# A nanobody against archaeal NusA, position by position

The starting design is a nanobody (VHH) modelled against the probable transcription termination protein NusA from Archaea. It lies along a helical stretch near the target's N-terminus, with CDR3 reaching over to a neighbouring strand.

Target sequence: MKIKYDISLMKFMSLFENLTHASLKDCFIDEKTNTLVFVVQPGQIGKALGKKAANVKKLENKLQRKIRIIEYHPDKLEFIRNMIMPLRAEDISADEEGIVTITGSDTKTKGLIIGRNAQNLRNLEANVRRYFDVKEIKVV

Starting design: QLQLVESGGGLVQAGGSMRLSCAASGSIAVSAMGWHRQAPGKQRELVAAIAGTSTLYDDSVKGRFTISRDNTKNTVYLQMNSLKVEDTAVYYCARFRIPPDFKIYWGQGTQVTVSS

The predicted pose of the binder on its target:
Amino acid sequence: MKIKYDISLMKFMSLFENLTHASLKDCFIDEKTNTLVFVVQPGQIGKALGKKAANVKKLENKLQRKIRIIEYHPDKLEFIRNMIMPLRAEDISADEEGIVTITGSDTKTKGLIIGRNAQNLRNLEANVRRYFDVKEIKVV
Amino acid sequence: QLQLVESGGGLVQAGGSMRLSCAASGSIAVSAMGWHRQAPGKQRELVAAIAGTSTLYDDSVKGRFTISRDNTKNTVYLQMNSLKVEDTAVYYCARFRIPPDFKIYWGQGTQVTVSS
């Protein structure tokens, strides 16, 4: 068995840590949005963003691509809450079967979480599955 | 924890060659390893990396620098040819812990000075 590791991500992760001084957990390319996602360790989001989120612009300029910075959380539900930011849920819960339910605050927020043809919701499920077992994510 | 000790730095004239070595205190066979450099007044930047059989180079050093390793000696090398004054920097050996818990472990650095 071989673990497939994209060596090109080492360049991205090195630049991120050298620029922000924040501790990374992971880095991946979200293929549906063509966005370079940096997942930082808990407590590191402020350092990663910098004052007034200045580091996001610096990173996008240096990397010449869209980026997103997300804070990891060891609790699955809290991680999902971070993943949907800046959108906010009234509640996020899971049942015994691993089905997660996000309760939206209004119709517009629910629509943005779900996206056209549920594309955002399916993408959220895929990205969360990198770290946690999730059978399905629903929005109500 | 794994220690990394760089050697081989020093003064060299432009156009010259130099080989850096990084001795690890333990096995590096399954590790991703790299070389970074920090020039005066600049941020530390990745120069070269090696993981398994794959290698990666910064565009500024492609064709001039070669990263390699000897797993039986737990040592990583950086062969630097056709050196330029702008290659002057402190060079750091690095070990990368692979995601999901990414971390970079640094050596102490070795100075490389390229004179005109």

Residues are numbered sequentially along each chain, without an antibody numbering scheme. However plausible they seem, all structures and binding effects here are computed, not measured.

The binder's CDR2 gathers around target Ile7, while binder Ala32, Ala49 and Phe96 cover target Met10. Framework residues meet the helix farther along, at target Lys11, Ser14, Asn18 and Leu19. In CDR3, Asp101 forms a salt bridge with target Lys25, and Phe102 makes a backbone hydrogen bond to the same residue.

## The CDR3 loop

Round 1. What does the replacement I104H in CDR3 do to the starting design?

Result: Predicted binding is reduced, and the starting design remains the current lead. Binder Ile104 rests against target Ser14, whereas the histidine variant cannot be placed reliably. A polar ring may be a poor substitute for a branched hydrocarbon here.

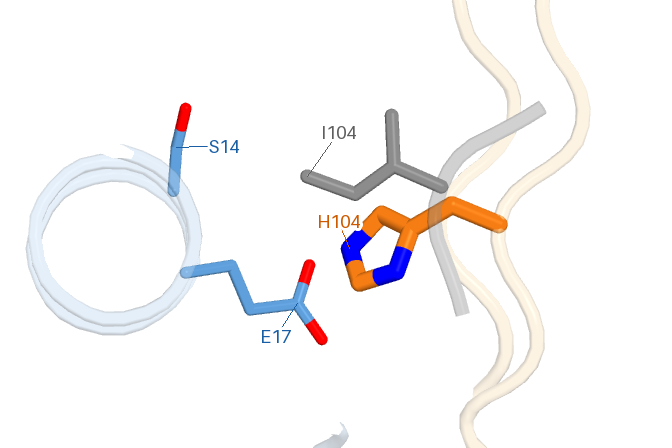
I104H beside target Ser14 and Glu17, with the old side chain in gray, the new one in orange and target residues in blue. The close-ups each come from a single predicted structure, whose polar contacts are dashed; the text counts only contacts that most of the models share.

Round 2. How does I98L, which moves a branch point in a CDR3 side chain, compare?

Result: The variant is expected to be a stronger binder and becomes the current lead. Both isomers lie against target Tyr5, so the contacts do not explain the gain. Leucine's shape may simply suit the loop better.

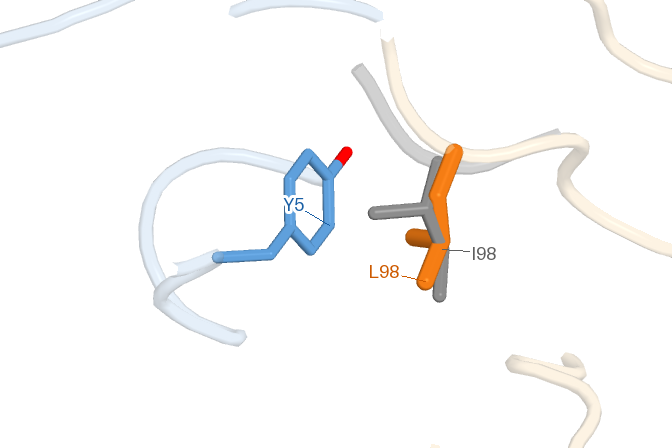
I98L next to target Tyr5.

Round 3. What happens when CDR3 takes F96V/D101Y?

Result: Predicted affinity falls sharply, and the pair is dropped. In the current lead, Phe96 covers target Met10 and Asp101 only grazes target Lys25. The variant has no dependable binding mode. Shrinking the hydrophobic cover over the methionine is a plausible cause, but the tyrosine could also contribute.

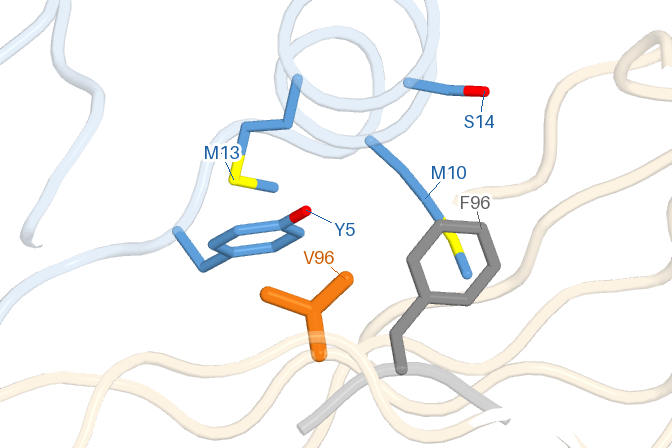
F96V with target Tyr5, Met10, Met13 and Ser14.

Round 4. D101N/F102Y removes a charge from CDR3 and adds a hydroxyl. What follows?

Result: Predicted binding is essentially unchanged, so the current lead stays. Binder Asn101 hydrogen-bonds to target Lys25. Tyr102 keeps the phenylalanine's contacts with target Met13, Glu17 and Leu24, and also engages Lys25 through packing and a backbone hydrogen bond. The added bonds may merely repay the cost of taking polar groups out of water.

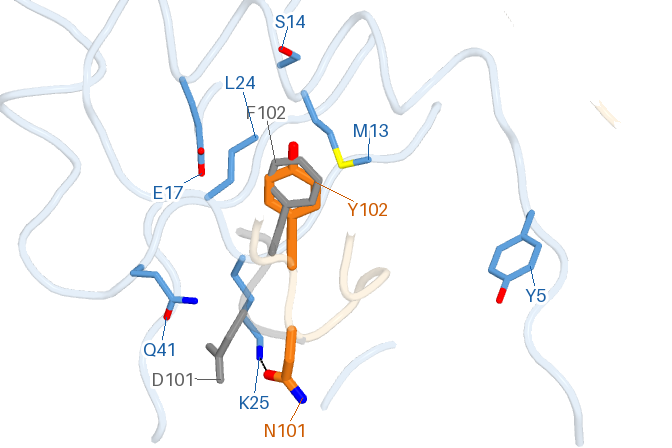
D101N/F102Y among target residues including Met13, Glu17, Leu24 and Lys25.

Round 5. How does the binder respond to F96Q, an amide in place of an aromatic ring?

Result: The replacement is predicted to impair binding and is not kept. Phe96 sits against target Met10, and with glutamine no trustworthy arrangement emerges. Together with round 3, this suggests that the position prefers a large hydrophobic side chain.

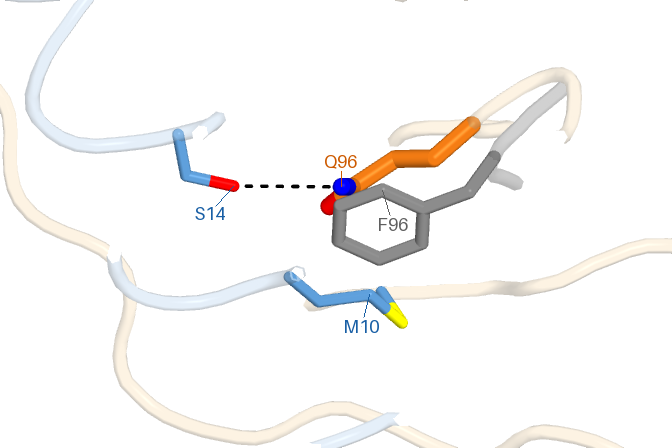
F96Q near target Met10 and Ser14.

## CDR2 and CDR3 along the helix

Round 6. What is the effect of S54R, which puts a long, positive side chain in CDR2?

Result: Predicted affinity stays about level, and the current lead keeps its serine. Either residue touches target Ile7, and in the variant binder His36 gains contact with target Ser14. The site seems to have room for a large side chain, with no evident reward for the charge.

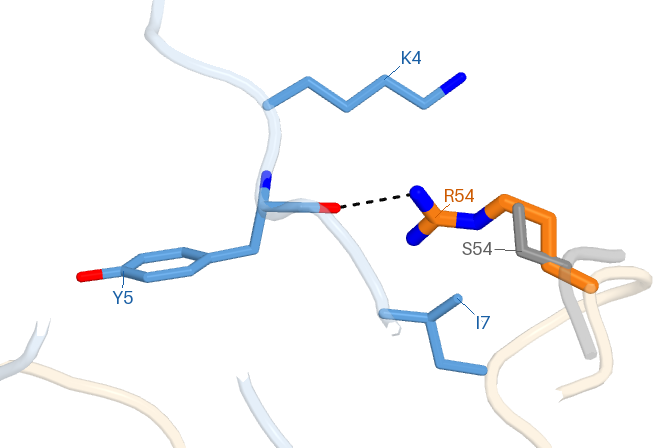
S54R with target Lys4, Tyr5 and Ile7.

Round 7. What comes of trimming a CDR3 side chain with I104A?

Result: This is predicted to destabilize the complex greatly, so isoleucine stays. Ile104 only brushes target Ser14 in the current lead, yet the alanine variant cannot be positioned with confidence. So light a contact does not explain the loss. One inference, consistent with the histidine variant, is that aliphatic bulk here supports the shape of CDR3.

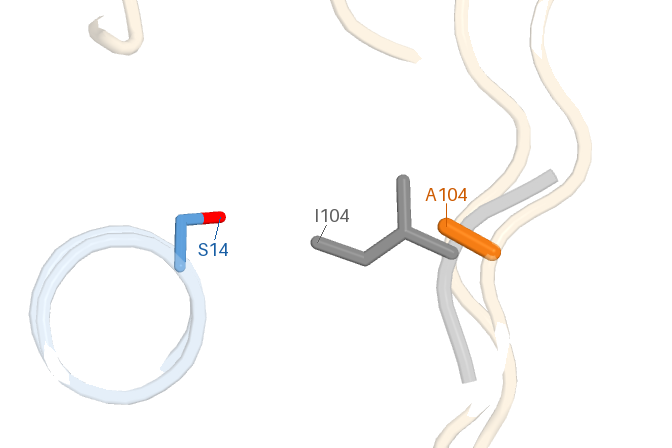
I104A near target Ser14, with the variant laid onto the earlier design's pose.

Round 8. How does L56I/L98I, exchanging a leucine in each of CDR2 and CDR3, fare?

Result: The variant is expected to be a weaker binder and is set aside. Binder residue 56 still meets target Ile7 and Ser8, and residue 98 still meets target Tyr5, but the salt bridge from binder Asp58 to target Lys11 disappears. Undoing round 2 could account for the decline, leaving the effect of L56I uncertain.

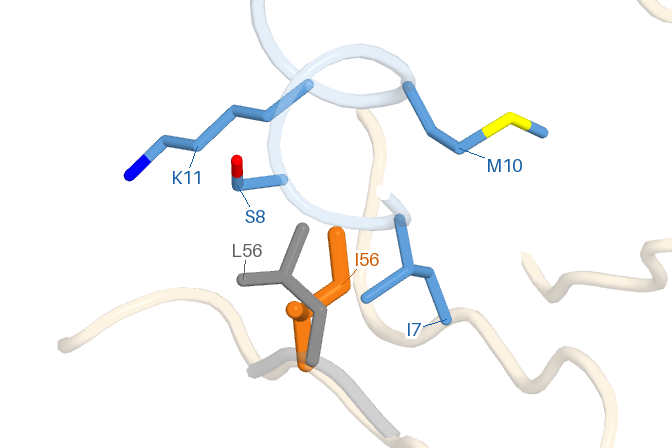
L56I with target Ile7, Ser8, Met10 and Lys11.

Round 9. S54W/F102A adds an aromatic side chain to CDR2 and removes one from CDR3. What is the net effect?

Result: Predicted binding is improved, and both replacements join the current lead. Trp54 reaches target Ile3, where serine touched Ile7. Ala102 gives up target Glu17 and Leu24 but keeps Met13 and makes a backbone hydrogen bond with Lys25, which needs no large side chain.

The wider interface shifts too. Binder His36 gains contact with target Ser14 and a hydrogen bond to Asn18, and binder Gln43 meets target Leu19. Binder Leu46 and Asp58 let go of target Lys11, and Leu98 leaves target Tyr5. Neither replacement can be credited alone.

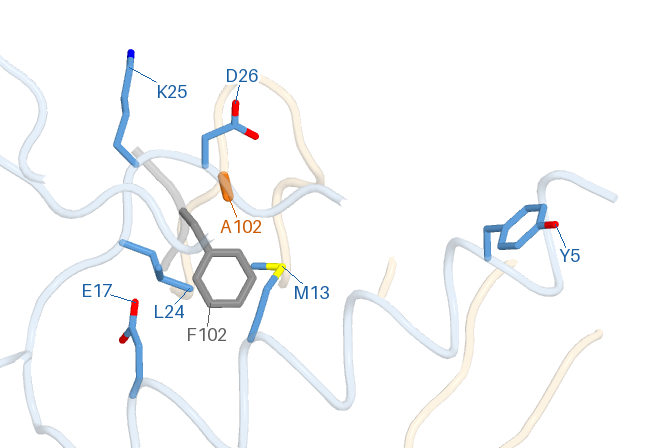
F102A among target residues including Met13, Glu17, Leu24 and Lys25.

## Around target Met10 and the neighbouring strand

Round 10. What does I50V/P99R, spanning CDR2 and CDR3, do?

Result: Predicted affinity falls steeply, and neither replacement is kept. Binder Ile50 has only marginal contact with target Met10, while Pro99 nestles against target Leu9 and Cys27. No reliable complex is found for the variant. Arginine may both loosen the loop and bring charge to a nonpolar patch, although its effect is not separated from the valine's.

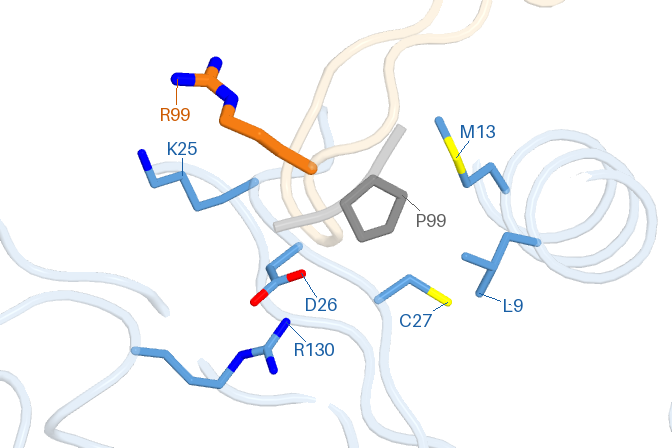
P99R laid onto the earlier design's pose, with target residues including Leu9, Met13 and Cys27.

Round 11. What happens when A32D introduces a carboxylate into CDR1?

Result: It is predicted to impair binding severely, so alanine stays. Asp32 still touches target Met10, but its negative charge lies close to that of target Asp6. Binder His36 loses its hydrogen bond to target Asn18, and Gln43 parts from target Asn18 and Leu19. New contacts from binder Leu46 to target Lys11 and binder Pro99 to target Asp26 do not compensate. Charge repulsion is the likely cause.

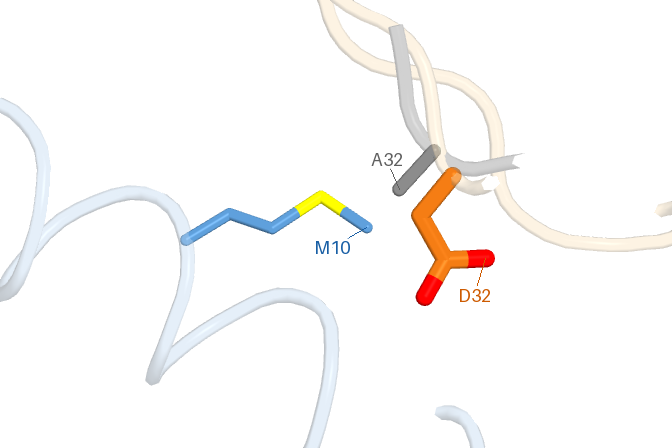
A32D beside target Met10.

Round 12. How does CDR3 respond to the glutamates of P100E/A102E?

Result: The variant is expected to be a much weaker binder, and the current lead stands. Binder Pro100 skims target Lys25, Asp26, Arg130 and Tyr131, while Ala102 touches target Met13 and bonds to the Lys25 backbone. The variant's placement is too uncertain to describe. Negative charge near target Asp26, or the loss of proline's rigidity, could disturb the pairing with the strand.

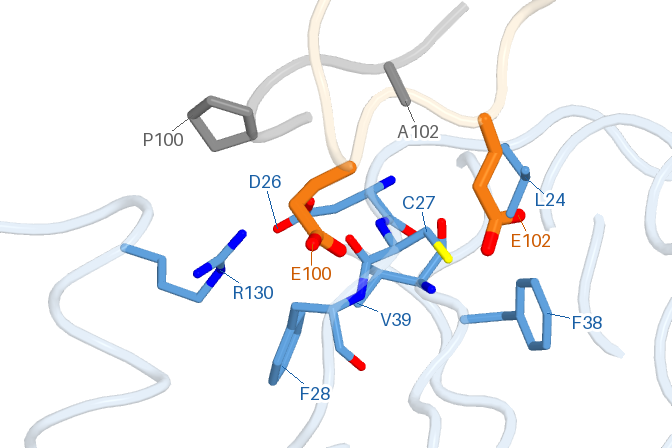
P100E/A102E laid onto the earlier design's pose, with target residues including Leu24, Asp26, Cys27 and Arg130.

Round 13. What follows from M33F/I104N, in CDR1 and CDR3?

Result: Predicted binding is greatly reduced, and the pair is discarded. In the current lead, Met33 scarcely reaches target Met10 and Ile104 lies against target Met13 and Glu17. The variant sits differently, with neither new residue in steady contact with the target. This fits the earlier losses on replacing Ile104, though Phe33 may share the blame.

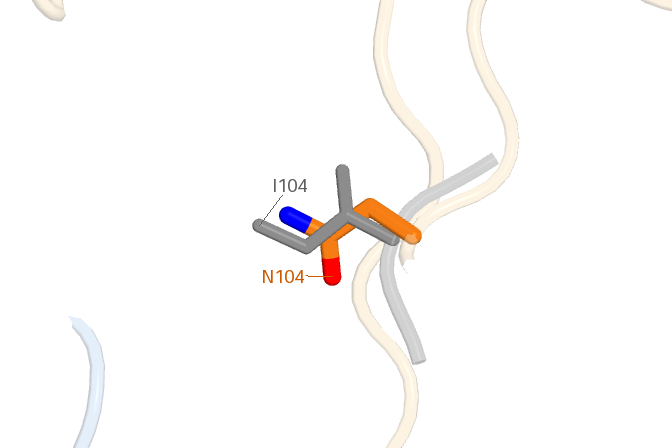
I104N, with the old binder laid onto the new pose and no target residue close enough to be drawn.

## CDR2 near the target's N-terminus, and the CDR3 tip

Round 14. What is the effect of placing serine in both loops with W54S/A102S?

Result: The pair is predicted to destabilize the complex markedly and is not carried forward. Trp54 contacts target Ile3 and Ala102 contacts target Met13 and Lys25, but the variant settles into no convincing position. Earlier leads carried Ser54 alongside Phe102, so the binder may need a substantial hydrophobic contact at one of these sites at least.

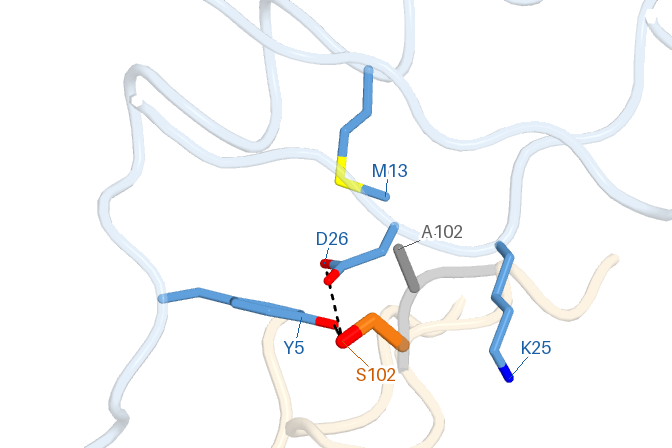
A102S with target Tyr5, Met13, Lys25 and Asp26.

Round 15. How does W54V, a smaller hydrophobic residue in CDR2, compare?

Result: Predicted affinity falls, and tryptophan is retained. Val54 touches target Ile7 as well as Ile3, and binder Leu46 regains target Lys11, so the contacts alone do not explain the decline. The broad indole ring may bury more surface than valine can.

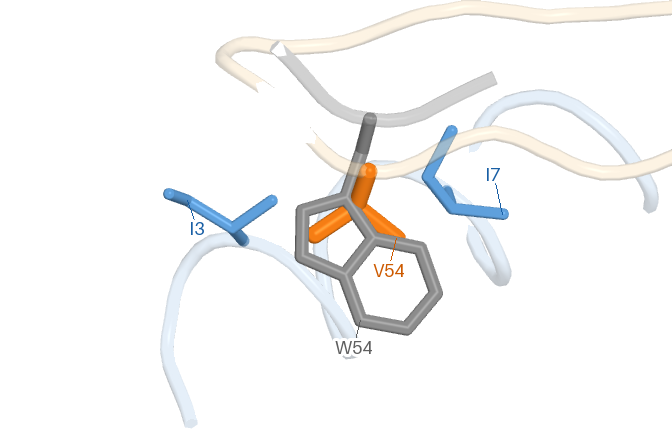
W54V beside target Ile3 and Ile7.

Round 16. What does L56Y, a phenol ring in place of a CDR2 leucine, do?

Result: It is predicted to improve binding, and the variant becomes the current lead. Leu56 touches target Ile7, while Tyr56 spans both Ile7 and Lys11. Binder Leu46 also comes against that lysine. The ring probably suits the lysine's hydrocarbon stem, with its hydroxyl tolerating the polar surroundings.

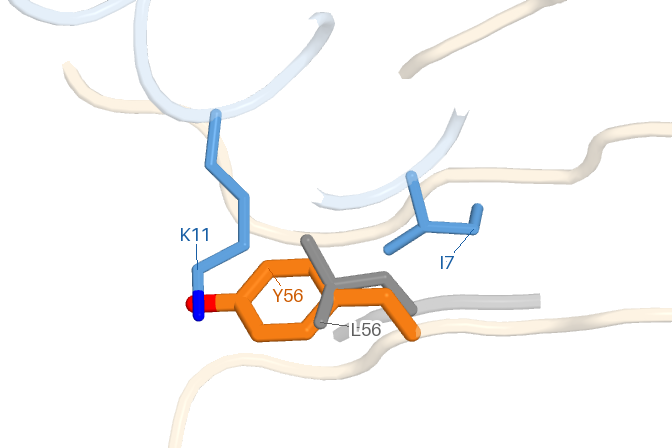
L56Y beside target Ile7 and Lys11.

Round 17. How does A49I/P99L, with larger aliphatic residues in CDR2 and CDR3, fare?

Result: Predicted binding is reduced, leaving the current lead in place. Ile49 meets target Met10 as alanine did, but Leu99 has no lasting target contact where proline met Leu9, Met13 and Cys27. Instead, binder Leu98, Asp101 and Ala102 pick up target Met13, Lys25 and Asp26, respectively. This suggests a rearranged loop, although neither replacement is tested alone.

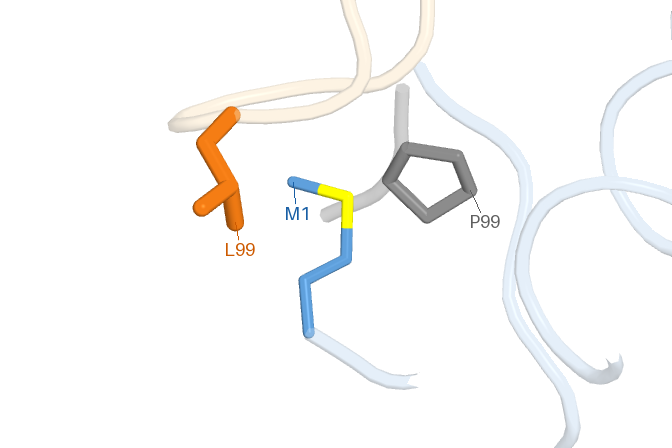
P99L with target Met1, the old binder laid onto the new pose.

## The whole interface

The best design is the one from round 16, carrying S54W/L56Y/I98L/F102A. It is expected to be a much stronger binder than the start, though its interface is predicted with only moderate confidence.

Final design: QLQLVESGGGLVQAGGSMRLSCAASGSIAVSAMGWHRQAPGKQRELVAAIAGTWTYYDDSVKGRFTISRDNTKNTVYLQMNSLKVEDTAVYYCARFRLPPDAKIYWGQGTQVTVSS

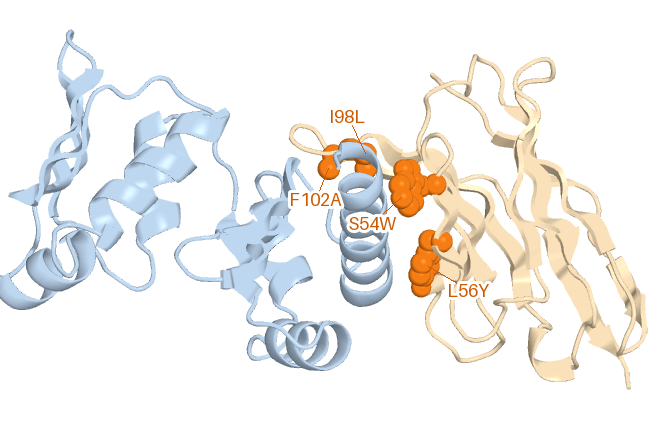
The whole final complex, with the target in pale blue, the binder in pale orange and the side chains that differ from the start as orange spheres.

The predictions favor hydrophobic cover along the target's helix. In CDR2 this means aromatic residues, with Trp54 on target Ile3 and Tyr56 across target Ile7 and Lys11. Around target Met10, they favor a small, uncharged residue at binder position 32 and a large hydrophobic one at 96. The framework supplies polar contacts that no round varies: His36 hydrogen-bonds to target Ser14 and Asn18, Arg44 to target Asn18, and Trp106 to target Glu17.

In CDR3, the predictions prefer leucine to isoleucine at 98, which ends up against target Asp6. They also favor keeping Ile104 against target Met13 and Glu17 and, judging from paired replacements only, Pro99 against target Leu9, Met13 and Cys27. Alanine suffices at 102 when Trp54 is present, its backbone bonding to target Lys25.

The predictions argue against negative charge near target Asp6, small or polar residues at binder positions 96 and 104, glutamates together at 100 and 102, and serines together at 54 and 102.